Designing a nanobody against a Weissella ceti thioesterase

A loop isoleucine is the landmark of this site on the PaaI family thioesterase from Weissella ceti. With a methionine and a valine it forms a hydrophobic patch, while a glutamate and an aspartate give the site negative charge.

The target sequence: MTVSKFFHLNAEILTAELVTVTLPITAQTKQPYGVVHGGINALIAEEAASLGANEALKAADRTDVVAVGVDIQTHHLAAVSQGVLEGRATPIHIGGRIQTWKVSIREMITDTPTAFSTVTLTTMPLPK

The starting nanobody: EVQLVESGGGLVQAGGSLRLSCVASGITEELKLQAWYRQPPGNERDWVATIYRSYLMYADSVKGRFTVSRDNAKNTLYLQMNSLEPEDTATYYCWDRQNKIWGQGTLVTVSS

A model of the two together, with the target as the first chain:
Amino acid sequence: MTVSKFFHLNAEILTAELVTVTLPITAQTKQPYGVVHGGINALIAEEAASLGANEALKAADRTDVVAVGVDIQTHHLAAVSQGVLEGRATPIHIGGRIQTWKVSIREMITDTPTAFSTVTLTTMPLPK
Amino acid sequence: EVQLVESGGGLVQAGGSLRLSCVASGITEELKLQAWYRQPPGNERDWVATIYRSYLMYADSVKGRFTVSRDNAKNTLYLQMNSLEPEDTATYYCWDRQNKIWGQGTLVTVSS
């Protein structure tokens, strides 16, 4: 069971310029007081940015490496307790070794912003 | 252009049932998140139910009485409304998140 399967993360748009990832809110995503755990925002941001960074590597014909997260900063906004979260990732900077992506996260039923993140990624060689 | 058309509204006595339909036309991509909203007379539009993939979500006021479903082959969203109460009287709208469009609404009147 992968993290993506457990939380039902789905990539809805997947390109080097834009990634959207959705995550339905369930009991497994909540903290003890009944709202979504703040770490879920960070999880969405990491997933969306990693997918986008790998698309950018493919677009640059860099098939010998994979993007790996180095740093993530997440600013939590509104708390929500139901619905579907969507992360929308776009690049800030695509370098040879370092990529920086921004991710906006919102609840899709109410359009409530729940977080904003920046994610820094580097490259790592693929295993043989 | 995507268009949504609701139907199935009408007058029903309390305790009765209705099934609403929302047919989408002009669809070029798979519909993902769709919802039912309702606007009681003189009030704001309230969320009723959402379908997203296999996930169904309901407002507390309708849980156990209403069921949302979708037939993807017909691009039709349904709302089965059971055990209707006078408080359910409203114009019911379907909403498509992807295209950010509303239907024109269908009126449901529940008499006591």
């Amino acid at each position: 069971m992968t993290v993506s399967k457990f939380f039902h993360l789905n990539a809805e748009i997947l390109t080097a310029e834009l990634v959207t990832v959705t995550l339905p809110i369930t009991a497994q995503t909540k903290q003890p007081y009944g709202v979504v755990h703040g770490g879920i925002n960070a999880l969405i941001a990491e997933e969306a940015a990693s997918l986008g960074a790998n698309e950018a590597l493919k677009a640059a014909d860099r098939t010998d490496v994979v993007a790996v997260g180095v740093d993530i900063q997440t600013h939590h906004l509104a708390a929500v307790s139901q619905g579907v979260l969507e992360g929308r990732a776009t690049p800030i900077h695509i370098g040879g070794r370092i990529q920086t992506w921004k991710v906006s996260i919102r609840e899709m039923i109410t359009d409530t912003p729940t977080a904003f993140s920046t994610v820094t990624l580097t490259t790592m060689p693929l295993p043989k | 252009e995507v268009q949504l058309v609701e139907s199935g509204g009408g007058l029903v006595q309390a305790g009765g049932s209705l099934r609403l339909s929302c047919v989408a036309s002009g669809i070029t991509e798979e519909l993902k998140l769709q919802a039912w909203y309702r606007q009681p007379p003189g009030n704001e539009r309230d969320w009723v139910a959402t379908i997203y993939r296999s996930y169904l979500m309901y407002a507390d006021s309708v849980k156990g009485r209403f069921t949302v479903s979708r037939d993807n082959a017909k691009n039709t969203l349904y709302l089965q409304m059971n055990s209707l109460e006078p408080e359910d009287t409203a114009t019911y709208y379907c909403w498509d998140r992807q295209n950010k469009i509303w239907g024109q609404g269908t009126l449901v009147t529940v008499s006591s």

Every structure and outcome here is a model's prediction, not a lab measurement. Numbering runs sequentially along each chain rather than by an antibody scheme.

At the start, the nanobody's CDR2 reaches from target H8 and E12 to V84 and I109. Its CDR1 and CDR3 both touch target M108, and framework W47 rests against target Q82 and I109. Each design is made from, and compared with, the best so far, called the parent sequence.

The model estimates that M57F+R97K greatly boosts binding. In CDR2, F57 keeps methionine's contacts with target G83, V84 and I109 and adds Q82, to which binder Y58 gains a backbone hydrogen bond. In CDR3, K97 preserves arginine's contacts with target M108 and salt bridge to D111. The ring's broader coverage is a plausible cause, though the swaps are not separated. Both carry forward.

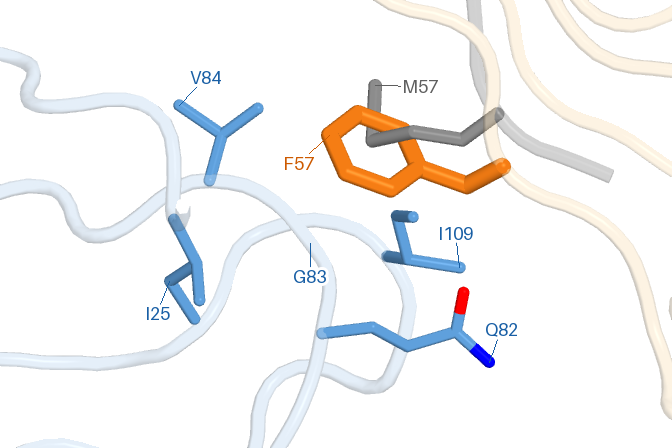
M57F, with the old side chain gray, the new one orange, and target I25, Q82, G83, V84 and I109 blue. Here and below, any dashes link polar atoms that lie close in one sampled model; only those that persist from model to model count as bonds in the text.

In the Y52F design, predicted recognition is better, and the swap stays. This CDR2 residue gives up hydrogen bonds to target E12 and T22 and now lies against T22 as well as V84. Perhaps those bonds do not repay the cost of stripping water from the hydroxyl.

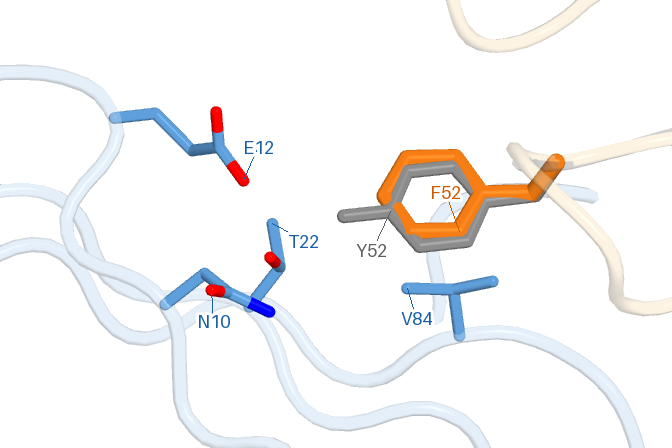
Y52F beside target N10, E12, T22 and V84.

With T50L+Y55Q, both in CDR2, modelled engagement is sharply reduced. L50 adds target V84 to its I109 contact, but Q55 leaves tyrosine's place on target H8, P24 and T26 for E12. The nanobody shifts, and its F52 comes away from target T22 and V84.

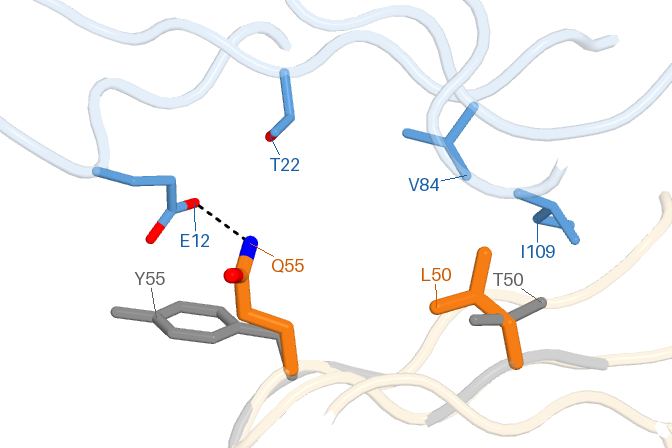
T50L+Y55Q near target E12, T22, V84 and I109, with the old binder laid onto the new pose.

The model expects T50S+F52Y to diminish binding. S50 still touches target I109, and Y52 recovers its hydrogen bonds to target E12 and T22. This fits the earlier preference for phenylalanine, although serine may contribute.

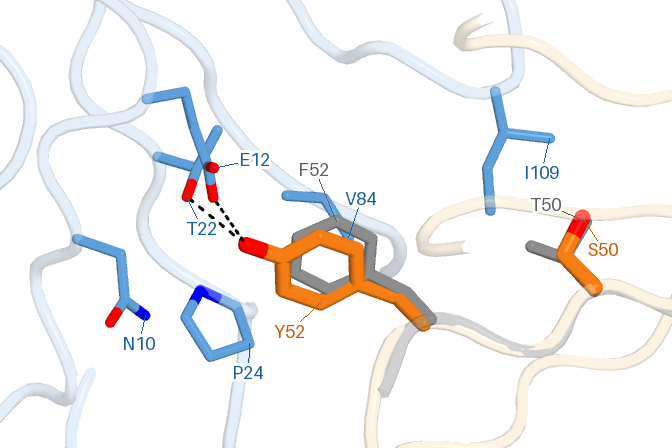
T50S+F52Y with target E12, T22, V84 and I109.

In the Y55P+F57Y design, predicted recognition is far poorer. The pose changes: P55 meets target E12 instead of H8, P24 and T26, while Y57 abandons target Q82, G83 and I109 and hydrogen-bonds to N10 and T22. Binder K32 and R53 also lose their salt bridges to target E12.

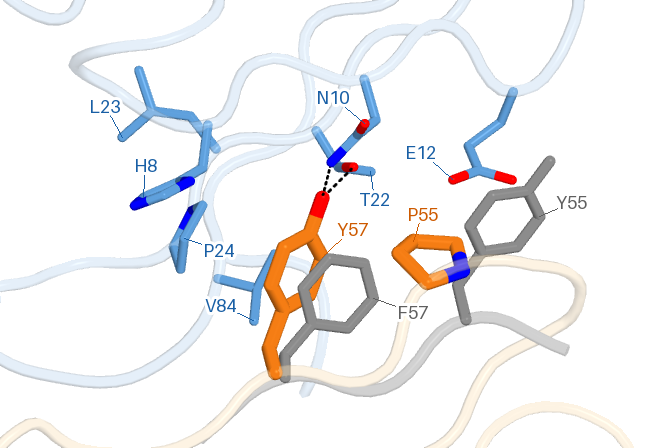
Y55P+F57Y near target H8, N10, T22 and P24, with the old binder laid onto the new pose.

For R53Y+Y55F, computed engagement falls far below the parent sequence. The swaps remove the charge that pairs with target E12 and the hydroxyl available to target H8. The model cannot place this nanobody reliably, so its new contacts are unknown.

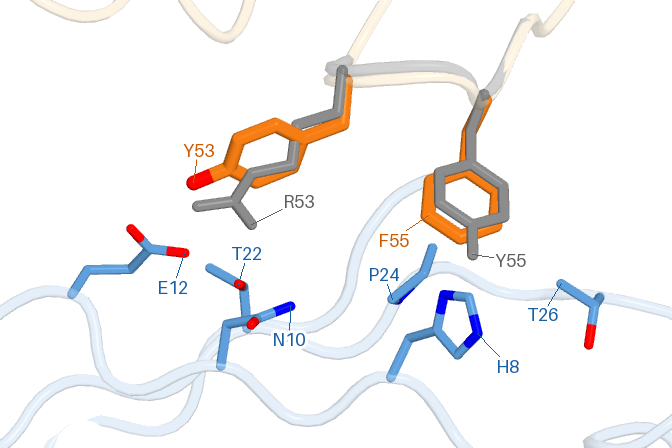
R53Y+Y55F laid onto the earlier pose, near target H8, E12, P24 and T26.

The model estimates that Y55F+L56P strengthens binding, and both swaps are kept. F55 loses the hydrogen bond to target H8 but still covers H8, P24 and T26. Binder position 56 has no stable contact either way, so proline might act through loop shape. The previous loss now looks more likely to involve R53Y.

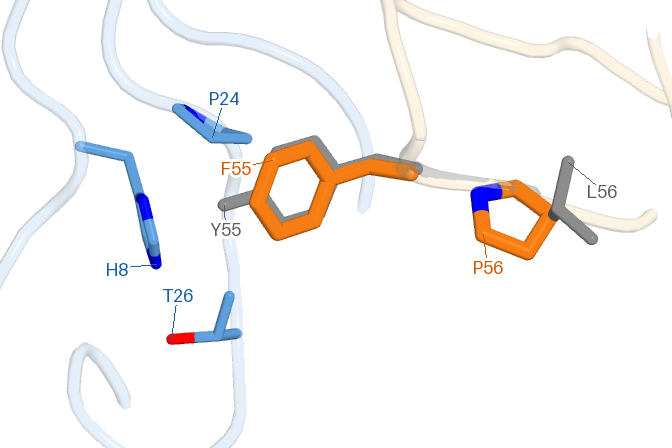
Y55F+L56P beside target H8, P24 and T26.

In the F57H+K97L design, predicted recognition is much poorer, with no dependable pose. Histidine puts a more polar ring where phenylalanine meets target V84 and I109, and leucine cannot replace lysine's salt bridge to target D111. Either could matter.

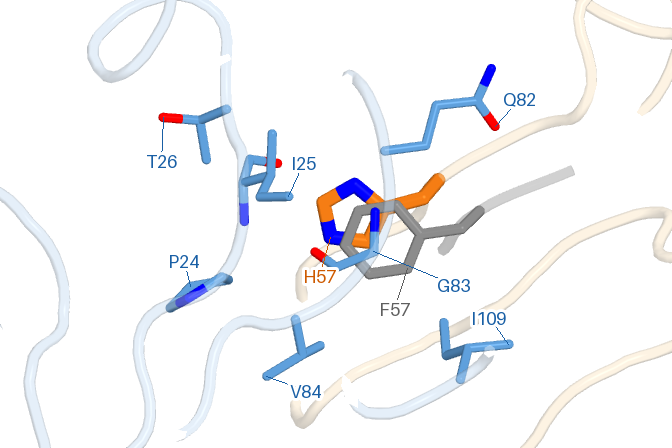
F57H with target Q82, G83, V84 and I109.

With Q34L+Q98D, modelled engagement improves, and both join the parent sequence. Neither position, in CDR1 and CDR3 respectively, steadily touches the target before or after. Binder K32 loses its salt bridge to target E12, and binder E30 ends up near that like charge. The contacts do not explain the gain.

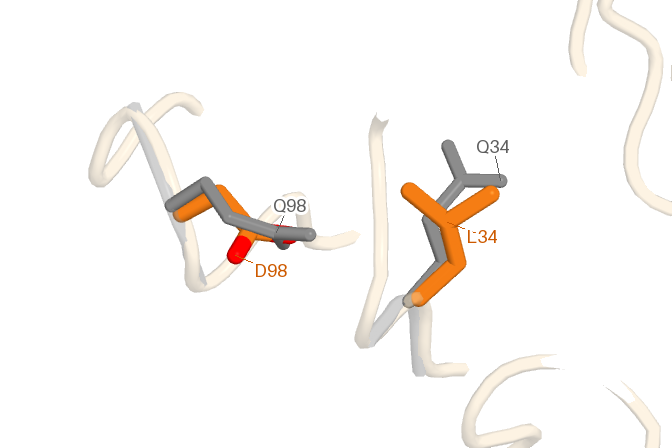
Q34L+Q98D, with no target residue close enough to draw.

The model expects T50P+R53Q to weaken binding greatly. P50 keeps touching target I109, but Q53 only grazes target E12, arginine's salt-bridge partner. Binder K32 regains its bridge there, while K97 loses its packing against target M108. Lost charge and backbone strain from proline are both plausible causes.

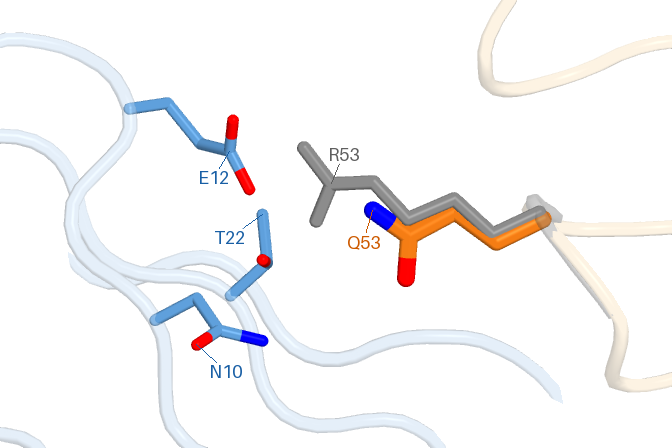
R53Q beside target N10, E12 and T22.

In the F52S design, predicted recognition is far poorer, and no trustworthy pose emerges. Small, polar serine probably cannot cover target T22 and V84 as the ring does.

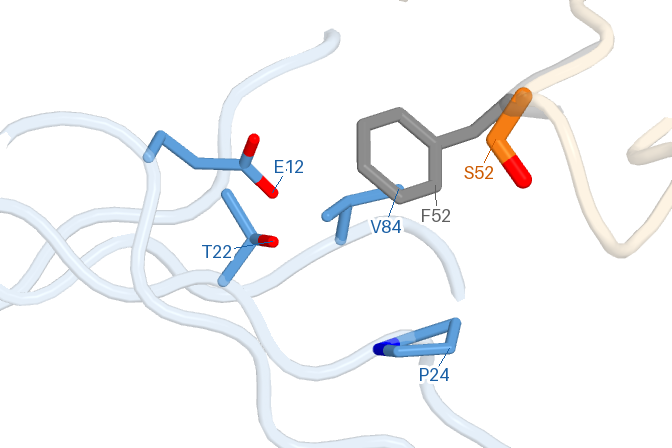
F52S laid onto the earlier pose, near target E12, T22, P24 and V84.

For L33F+F52W, computed engagement is reduced. In CDR1, F33 keeps target M108 and adds I109, while W52 keeps target T22 and V84 and adds P24. Touching more need not mean fitting better, and one or both rings may be too bulky.

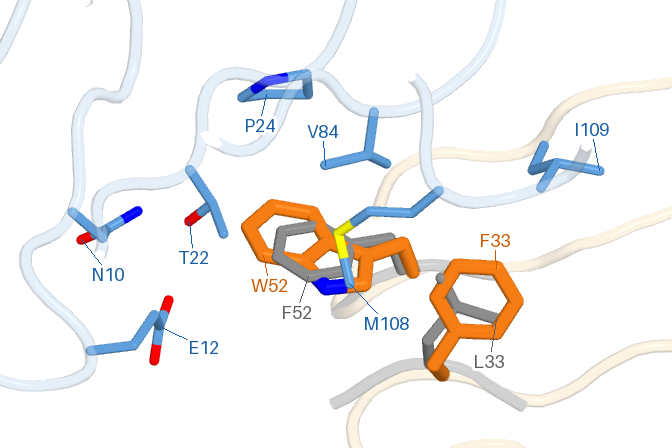
L33F+F52W with target T22, P24, V84, M108 and I109.

The model estimates that L33F+F57M diminishes binding. F33 extends beyond target M108 to V84 and I109, while M57 loses target Q82. Both designs containing F33 fall behind, but neither isolates it.

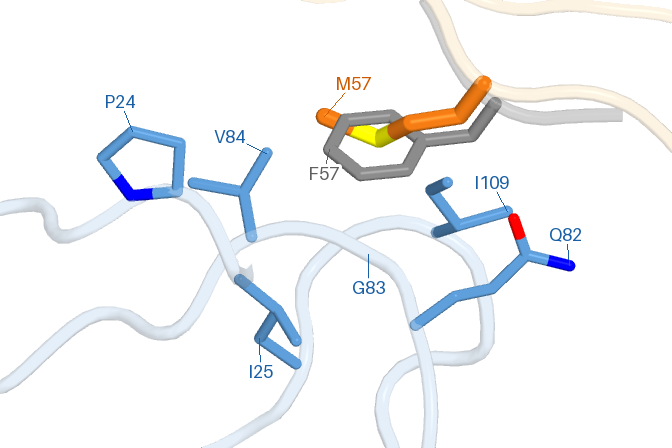
F57M near target Q82, G83, V84 and I109.

With F57H alone, predicted recognition is far poorer. Histidine hydrogen-bonds to the backbone of target G83 and still touches I109, but loses Q82 and V84. A polar bond appears to be a poor substitute for broad nonpolar contact here.

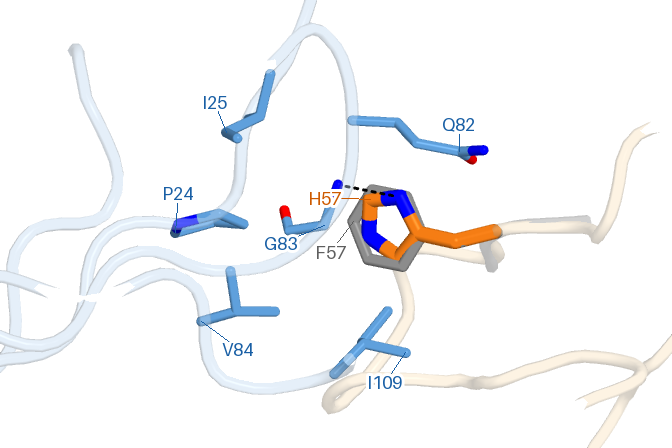
F57H among target P24, I25, Q82, G83, V84 and I109.

For N99R+K100G, modelled engagement is comparable to the parent sequence, which is retained. Neither CDR3 position holds a lasting contact before or after. Binder K32 trades packing on target E12 for a salt bridge, with no evident benefit.

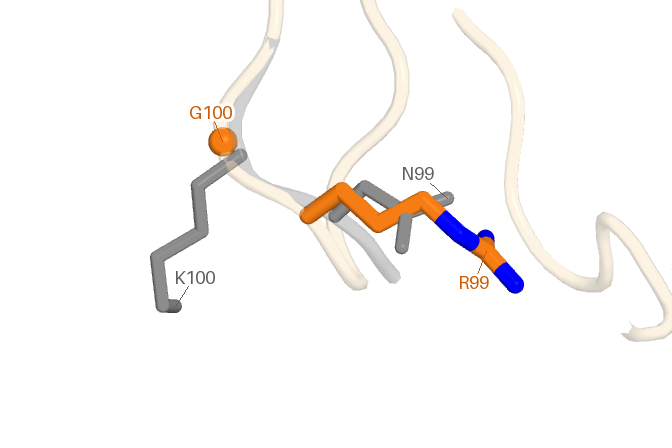
N99R+K100G, with no target residue near enough to show.

The model expects L33Q+F55K to cut binding sharply. The swaps put polar side chains where leucine meets target M108 and phenylalanine covers target H8, P24 and T26. Lost hydrophobic contact is a reasonable guess, but the pose is too uncertain to check.

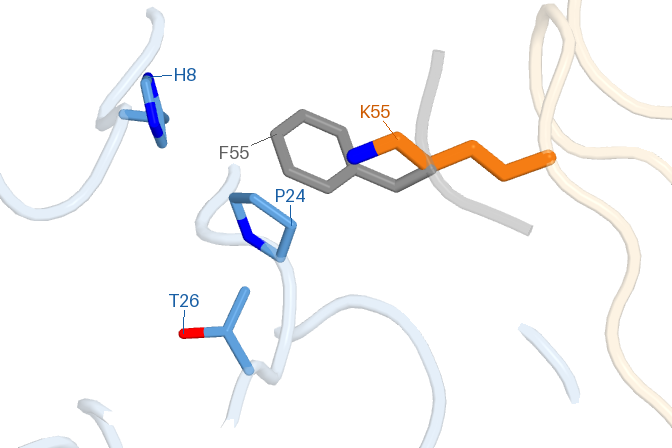
F55K beside target H8, P24 and T26.

In the R53I design, predicted recognition is poorer. Isoleucine forfeits the salt bridge to target E12 and finds no stable contact of its own. Binder K32 picks up a bridge to that glutamate, apparently without making up the loss.

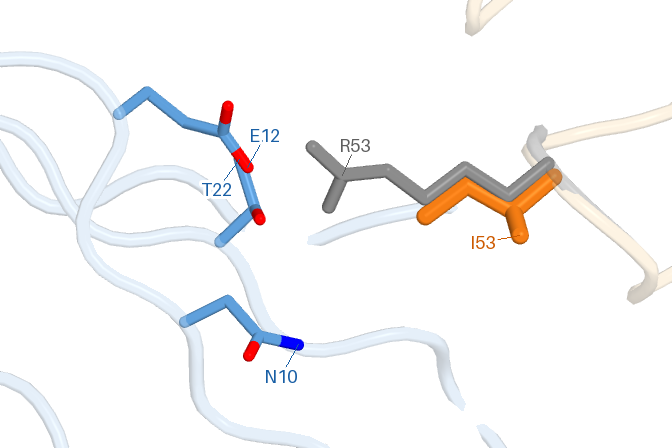
R53I near target N10, E12 and T22.

The best design overall is Q34L+Y52F+Y55F+L56P+M57F+R97K+Q98D, predicted to bind far better than the start, with a confidently modelled interface.

Its sequence: EVQLVESGGGLVQAGGSLRLSCVASGITEELKLLAWYRQPPGNERDWVATIFRSFPFYADSVKGRFTVSRDNAKNTLYLQMNSLEPEDTATYYCWDKDNKIWGQGTLVTVSS

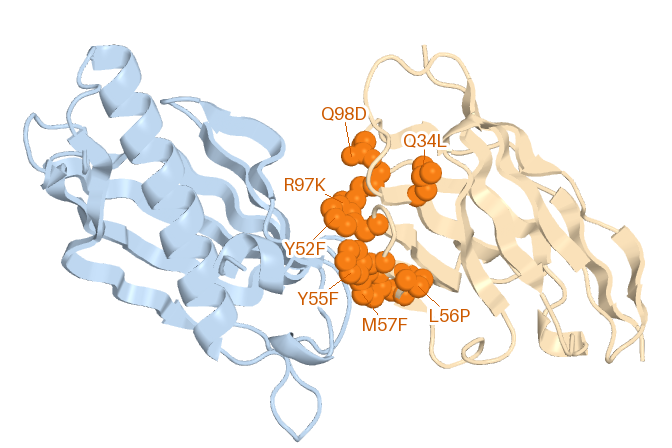
The final complex, with the target pale blue, the binder pale orange and side chains that differ from the start as orange spheres.

The predictions favor a binder built around phenylalanines in CDR2: F52 on target T22 and V84, F55 on target H8, P24 and T26, and F57 across target Q82, G83, V84 and I109. Single swaps support F52 and F57, as well as a positively charged R53 facing target E12. The evidence for F55 comes only from paired swaps.

Around that core, the favored design keeps L33 on target M108, W47 and T50 on target I109, and a positive side chain at binder position 97 for target D111, though none is tested alone. Binder L34, P56 and D98 come along without a clear contact role.

The predictions argue against serine or tyrosine at binder position 52, histidine at 57, and removing the charge at 53. Less directly, they discourage losing the ring at 55 or adding bulk at 33 and 52. On this surface they generally favor well-fitted nonpolar rings over extra side-chain hydrogen bonds.